The starting design is a 66-residue minibinder with two helices joined by a long loop rich in serine and aspartate. It lays both helices against a largely helical face of its target, a protein-glutamate methylesterase from Chitinophaga.

Target sequence: MNFLVVAVAVSGGGIEDLKVLFSGIPADCDMAFIVVAPVQRDRESKLADIVARYSALPVIKATETVAIYPGNVYVIAENSLMLVEDGCLHVRKREKYELINTAIKDLFYSMAMTLKNRTIAVVLGGMGDSATFGATMIGDMGGYVVTKEPDFHSNSEMTKNVIEYDTPNAILPLEEISNHLMWLSSQRV

Starting binder: SRRKSRREEFVEDLETILRAFARFLAREAASGRSSSSSSRSDDDDDGLFPPRDLLFLLSLAVKNYQ

The two are predicted to dock like this:
Amino acid sequence: MNFLVVAVAVSGGGIEDLKVLFSGIPADCDMAFIVVAPVQRDRESKLADIVARYSALPVIKATETVAIYPGNVYVIAENSLMLVEDGCLHVRKREKYELINTAIKDLFYSMAMTLKNRTIAVVLGGMGDSATFGATMIGDMGGYVVTKEPDFHSNSEMTKNVIEYDTPNAILPLEEISNHLMWLSSQRV
Amino acid sequence: SRRKSRREEFVEDLETILRAFARFLAREAASGRSSSSSSRSDDDDDGLFPPRDLLFLLSLAVKNYQ
């Protein structure tokens, strides 16, 4: 069963993009989604709750290792790092000595190496540069990279950094991304 | 349409990782040490060269080979 797995990265100031994206994903979508952000250690993350309000697909907060199945949305929990291995989303807590939040990097690298061309990366809004090299690796390993179009008002630093480092496969208006994902699903299953 | 062997895939993965690393180093050299563009992320540690990232990727390649 070689379904596509979509990593969705957001960071500070970009969380509203998730509403638009998941509002456009139909209930019969045959892809798996993994939502990742640099979540905090000491505060419960509400990210899964936010996604669940707009998703027609079941939403699972990834508090522990879980198998990846199509038609589900998996969302990072607080103080967590995730990687994909052996058809599972492996979840662990950050150690105190891990001063830097590598949540986006760990997920993107593991998907690039493990899922190869089954990987779609969607880079949404937010601050920072943590998606840049991971998106490059996804593309280099045969995956597909989509960014939203940067806009002039907000939280486009992460998308701009990805675009400038290595041109993604698609740069799309936010509201068009969900339809593009469905098109990709119809081409590669 | 013959599927690649595990050894062939492993070698290809290593080559891809090392090419990406070489490209990163070339870009760092071209931008010089004054890559002080403030756009390097506050959320991202070293942001740039990540001996841990290279080791992480290599460890994944080895694990996949097994």
């Amino acid at each position: 069963m070689n379904f596509l797995v979509v990593a969705v990265a957001v960071s500070g100031g970009g969380i509203e993009d998730l509403k638009v994206l998941f509002s456009g994903i139909p209930a019969d979508c045959d892809m798996a989604f993994i939502v990742v952000a640099p979540v905090q250690r000491d505060r419960e993350s509400k990210l899964a709750d936010i996604v669940a309000r707009y998703s027609a697909l079941p939403v699972i907060k990834a508090t522990e290792t879980v198998a990846i199945y199509p038609g589900n949305v998996y969302v990072i929990a607080e103080n967590s790092l995730m990687l994909v291995e052996d058809g599972c989303l492996h979840v662990r807590k950050r150690e105190k000595y891990e001063l830097i939040n590598t949540a986006i990097k760990d997920l993107f690298y593991s998907m690039a190496m493990t899922l190869k061309n089954r990987t779609i990366a969607v880079v949404l809004g937010g601050m920072g540069d943590s998606a840049t090299f991971g998106a490059t690796m996804i593309g280099d390993m045969g995956g597909y990279v989509v960014t939203k179009e940067p806009d002039f008002h907000s939280n486009s630093e992460m998308t701009k950094n990805v675009i400038e480092y290595d041109t993604p496969n698609a740069i799309l208006p936010l509201e068009e991304i969900s339809n593009h994902l469905m098109w990709l699903s119809s081409q590669r299953v | 349409s013959r599927r690649k062997s595990r050894r062939e895939e492993f070698v290809e993965d290593l080559e891809t990782i090392l090419r990406a690393f070489a490209r990163f180093l070339a870009r760092e050299a071209a931008s010089g040490r004054s890559s002080s563009s403030s756009s390097r992320s506050d959320d991202d540690d070293d942001g740039l060269f990540p001996p841990r990232d290279l080791l992480f990727l290599l460890s994944l390649a080895v694990k996949n080979y097994q």

All structures and binding outcomes here are computational estimates, and none has been measured.

On the binder's first helix, D13, T16 and I17 cover target M113, D140 and M141. Binder E9 and D13 form salt bridges with target K116, and binder R23 with target D140 and D166, while binder F24 and R27 rest on target F133 and Y165. On the second helix, D53, F56, L57 and L60 gather around target Y109, flanked by salt bridges from binder D53 to target K105 and binder K63 to target E85. Each round alters the working design, the best so far, and only improvements are kept.

Round 1 makes the loop changes S41G and D46G, and computed binding stays about level. Binder S41 has no lasting contact and D46 only grazes target K105. The glycines merely brush target I100, with G41 also near target L99, so little is lost or gained.

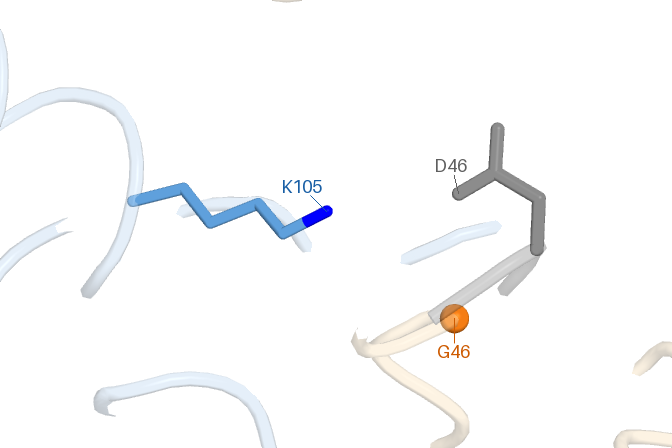
D46G beside target K105, with the old side chain in gray, the new in orange and the target in blue. In every panel, a dashed line is a polar contact in that particular model; the text goes by what most predictions agree on, which may be fewer bonds.

Round 2 tries F56Q and N64Y on the second helix, and the variant is predicted to bind worse. Binder F56 lies against target D106 and Y109; glutamine stays on Y109 and hydrogen-bonds to D106. Binder N64 hydrogen-bonds to the backbone of target M113, whereas tyrosine leans on target T114. Losing the ring at 56, the hydrogen bond at 64 or both may outweigh the contacts gained elsewhere.

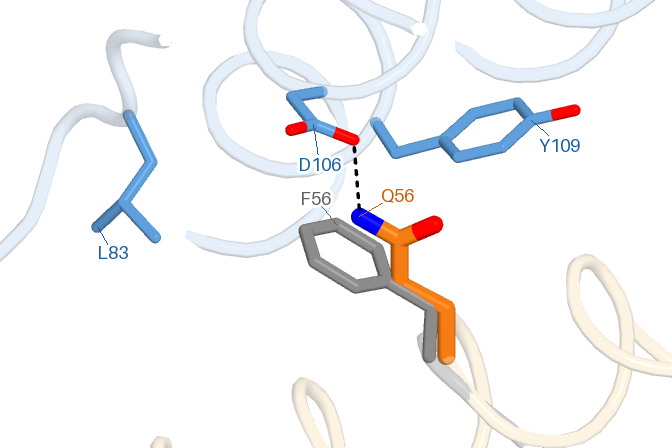
F56Q with target L83, D106 and Y109.

In round 3, D43K and D45E leave predicted binding much as it was. These loop aspartates skim target N101 and I100, respectively, and neither replacement finds a regular partner. Even a charge reversal seems tolerated where contact is so slight.

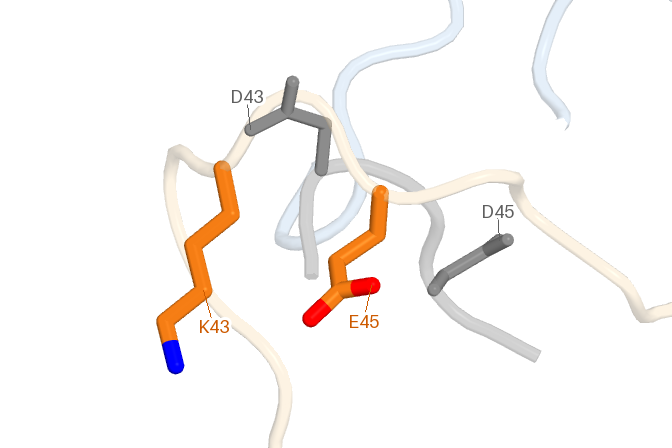
D43K and D45E, with the old binder laid onto the new pose and no target residue close enough to draw.

Round 4 puts E9L and T16I on the first helix, with no real shift in computed binding. Leucine gives up the salt bridge from binder E9 to target K116, while isoleucine covers target D140 and M141 as threonine does. The bridge may be dispensable because binder D13 also pairs with that lysine.

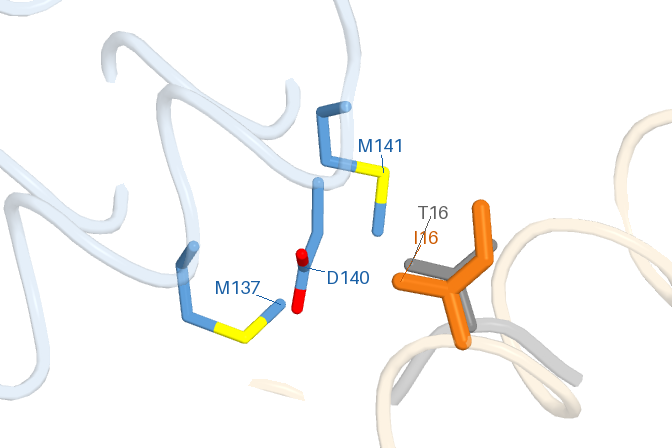
T16I against target M137, D140 and M141.

Round 5 pairs T16I with A20N, and the result is expected to bind about equally well. Binder I16 extends its contacts to target M137. Where binder A20 scarcely reaches target M137 and D140, asparagine rests on the first and hydrogen-bonds to the second. Added contacts need not help, perhaps because a polar group must shed water to make them.

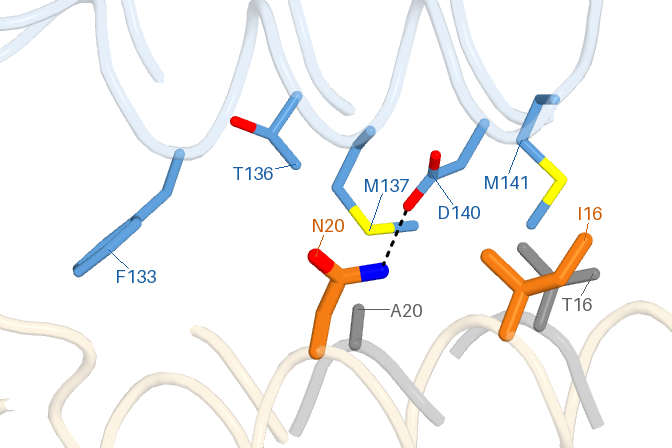
T16I and A20N among target F133, T136, M137, D140 and M141.

Round 6 brings R23Y and L57Q, and computed binding goes down sharply. The variant cannot be placed reliably on the target, so only the old contacts can guide us. Tyrosine lacks the charge that binder R23 offers target D140 and D166. Glutamine puts a polar amide where binder L57 nestles among target Y109, M113 and M137. Either change could be responsible.

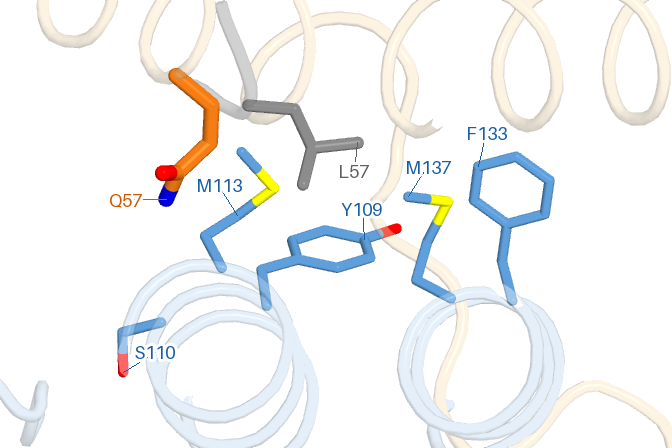
L57Q, laid onto the earlier design's pose, with target Y109, S110, M113, F133 and M137.

Round 7 combines P50R in the loop with L60I on the second helix, and the design is predicted to bind better. Binder P50 grazes target K105, and arginine just reaches target I100. Isoleucine keeps the leucine's contacts with target S110 and M113, though not with Y109 in this model, and binder R52 comes near the like-charged target R92. These contacts do not explain the gain. Both changes enter the working design.

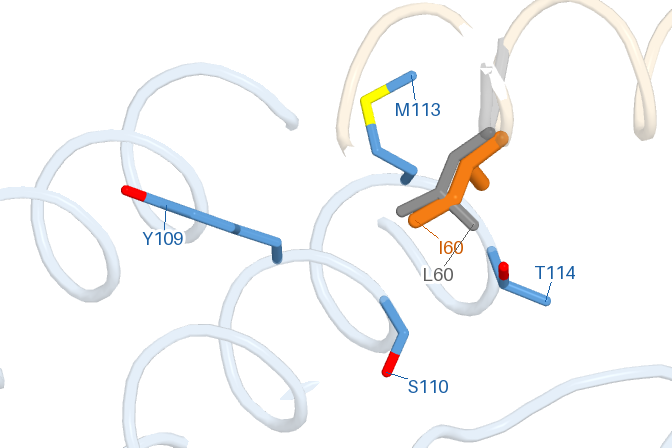
L60I beside target Y109, S110, M113 and T114.

With A20E and F49H, round 8 gives what is expected to be a weaker binder. Glutamate at binder position 20 reaches target M137 and hydrogen-bonds to target Y165, but sets a negative charge beside target D140. Neutral asparagine is tolerated here in round 5, which makes repulsion plausible. However, histidine also loses the contact of binder F49 with target F133, and the backbones of binder D46 and L48 let go of target K105, so the loop may share the blame.

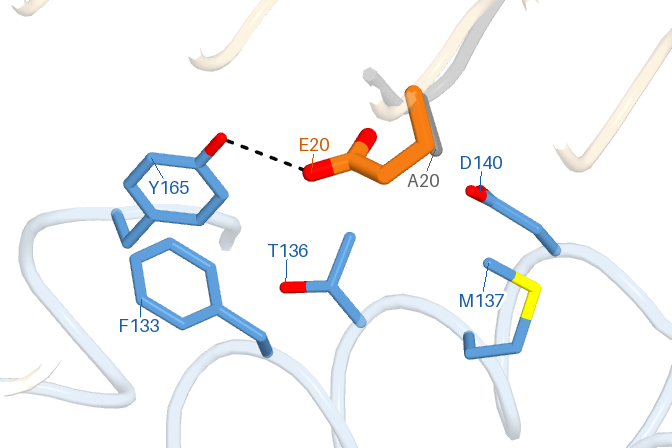
A20E with target F133, T136, M137, D140 and Y165.

Round 9 tests D45S and N64S, and computed binding holds steady. In the working design binder D45 hydrogen-bonds to target S130; serine does too, and also touches target N101. At binder position 64, serine loses the bond to the backbone of target M113 and only skims target T114. That bond looks dispensable, which points toward F56Q, or the bulk of tyrosine at 64, as the trouble in round 2.

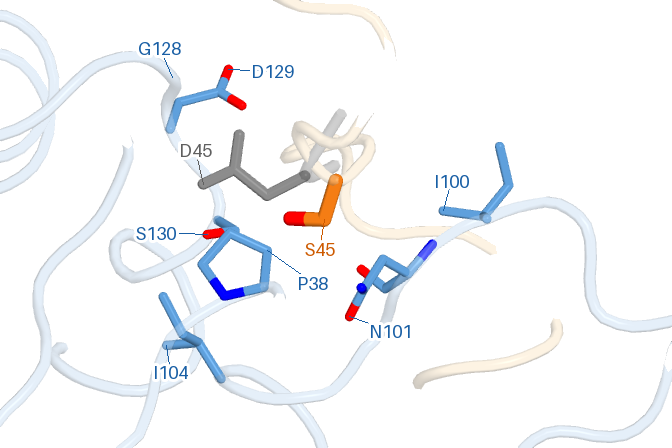
D45S among target residues including I100, N101, D129 and S130.

Round 10 introduces S31H and D46G, and computed binding goes up. Position 31, on the binder's first helix, has no lasting target contact with either side chain. Glycine at 46 gives up the aspartate's contact with target I100 but retains its backbone hydrogen bond to target K105. Nearby, binder G47 replaces L48 in bonding to that lysine, and binder L48 settles on target T132 and F133 as binder F24 leaves F133.

Glycine's backbone freedom may allow this rearrangement. Yet D46G brings no gain in round 1, with another partner change and an earlier design, so its effect may depend on context, or S31H may contribute. Both changes are carried forward.

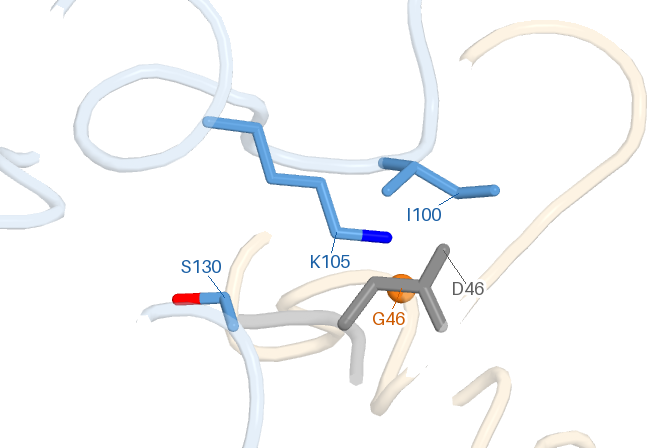
D46G near target I100, K105 and S130.

Round 11 makes R40S and F56L, and the variant is predicted to bind worse. Binder loop position 40 has no regular partner before or after. Binder F56 spans target L83, D106 and Y109, whereas leucine reaches only D106, and the loop's contacts with target S130 and K105 are also disturbed. Together with round 2, this suggests that the site favors a broad aromatic ring, although position 56 is not changed alone in either round.

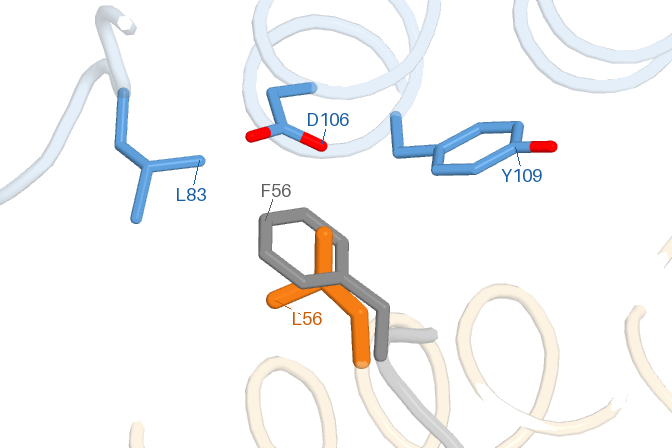
F56L with target L83, D106 and Y109.

In round 12, S34K and S37E make no appreciable difference to predicted binding. Neither binder loop position engages the target consistently, as serine or as a charged residue, so both probably face solvent.

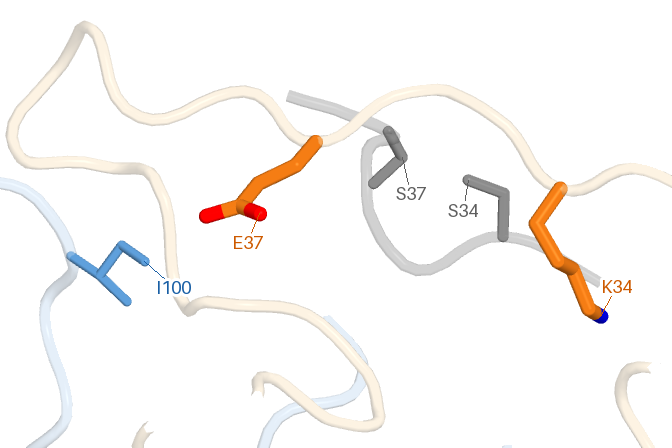
S34K and S37E with target I100, the old binder laid onto the new pose.

Round 13 couples S37E with D42S, and computed binding is essentially unchanged. Binder position 37 again stays free. Serine at 42 trades a salt bridge with target R41 for glancing contact with target R94 and L99. A bridge between two loops may be worth little when water competes for both charges.

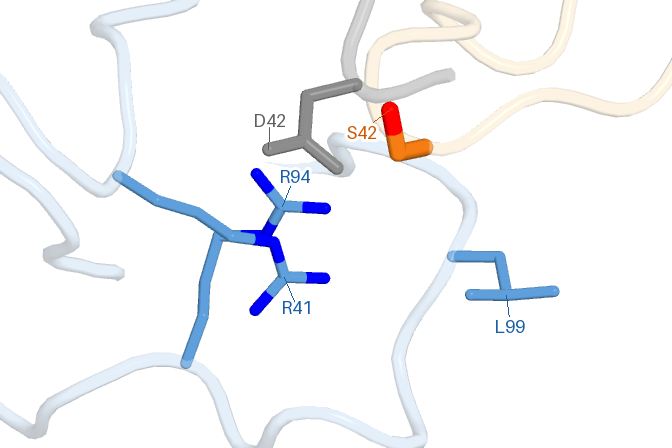
D42S near target R41, R94 and L99.

Round 14 applies R50P and I60L, reversing round 7, and the result is expected to be a weaker binder. Binder R50 now rests on target I100, a contact that proline loses. Hydrogen bonds from binder D45 to the backbone of target S130 and from binder G46 to target K105 also disappear. At binder position 60, both residues touch target Y109, S110 and M113. The contacts hint that rigid proline disturbs the loop, but the comparison supports only R50 and I60 as a pair, and both stay.

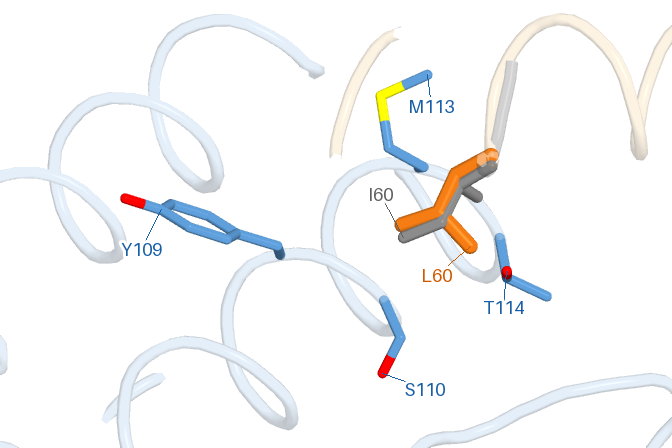
I60L beside target Y109, S110, M113 and T114.

Round 15 joins S37E with R40S, and the variant is predicted to bind about as well as the working design. Neither loop position holds the target before or after, and an added hydrogen bond from binder D45 to target S130 brings no evident benefit. The tolerance of R40S here strengthens the case against F56L in round 11.

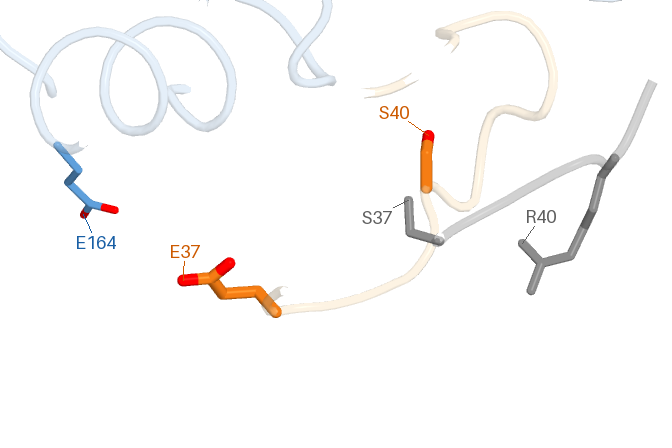
S37E and R40S with target E164, the old binder laid onto the new pose.

The best design overall is that of round 10, carrying S31H, D46G, P50R and L60I. It is predicted to bind better than the start, and its interface is modelled with confidence.

Final binder: SRRKSRREEFVEDLETILRAFARFLAREAAHGRSSSSSSRSDDDDGGLFRPRDLLFLLSIAVKNYQ

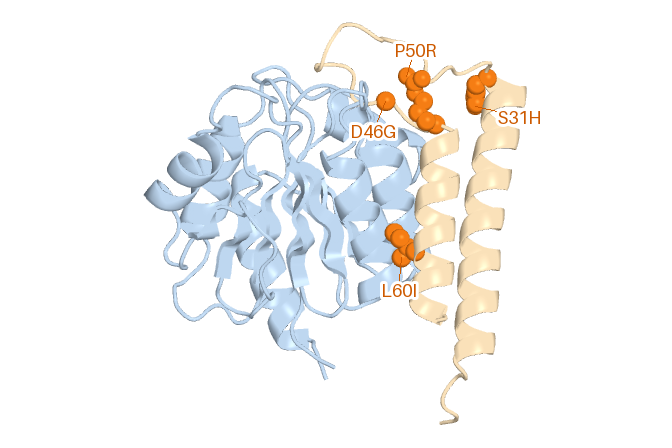
The whole final complex, with the target pale blue, the binder pale orange and side chains that differ from the start as orange spheres.

Against this target, the predictions favor a hydrophobic face on the binder's second helix: an aromatic ring at 56 over target L83, D106 and Y109, leucine at 57 among target Y109, M113 and M137, and isoleucine at 60, together with arginine at loop position 50. Complementary charges surround this face, with binder D13 at target K116, binder R23 at target D140 and D166, and binder D53 at target K105, though none is tested alone. The favored loop has glycine at 46, introduced alongside H31, offers its backbone to target K105, and lays L48 and F49 on target F133.

Binder positions 9, 16, 34, 37, 40 to 43 and 45 accept the substitutions tried with little predicted effect. Because the changes come in pairs, the cautions remain inferences: the predictions disfavor losing the ring at 56, placing an acid at 20 beside target D140 while replacing F49, and, most strongly, making 57 polar while removing the positive charge at 23.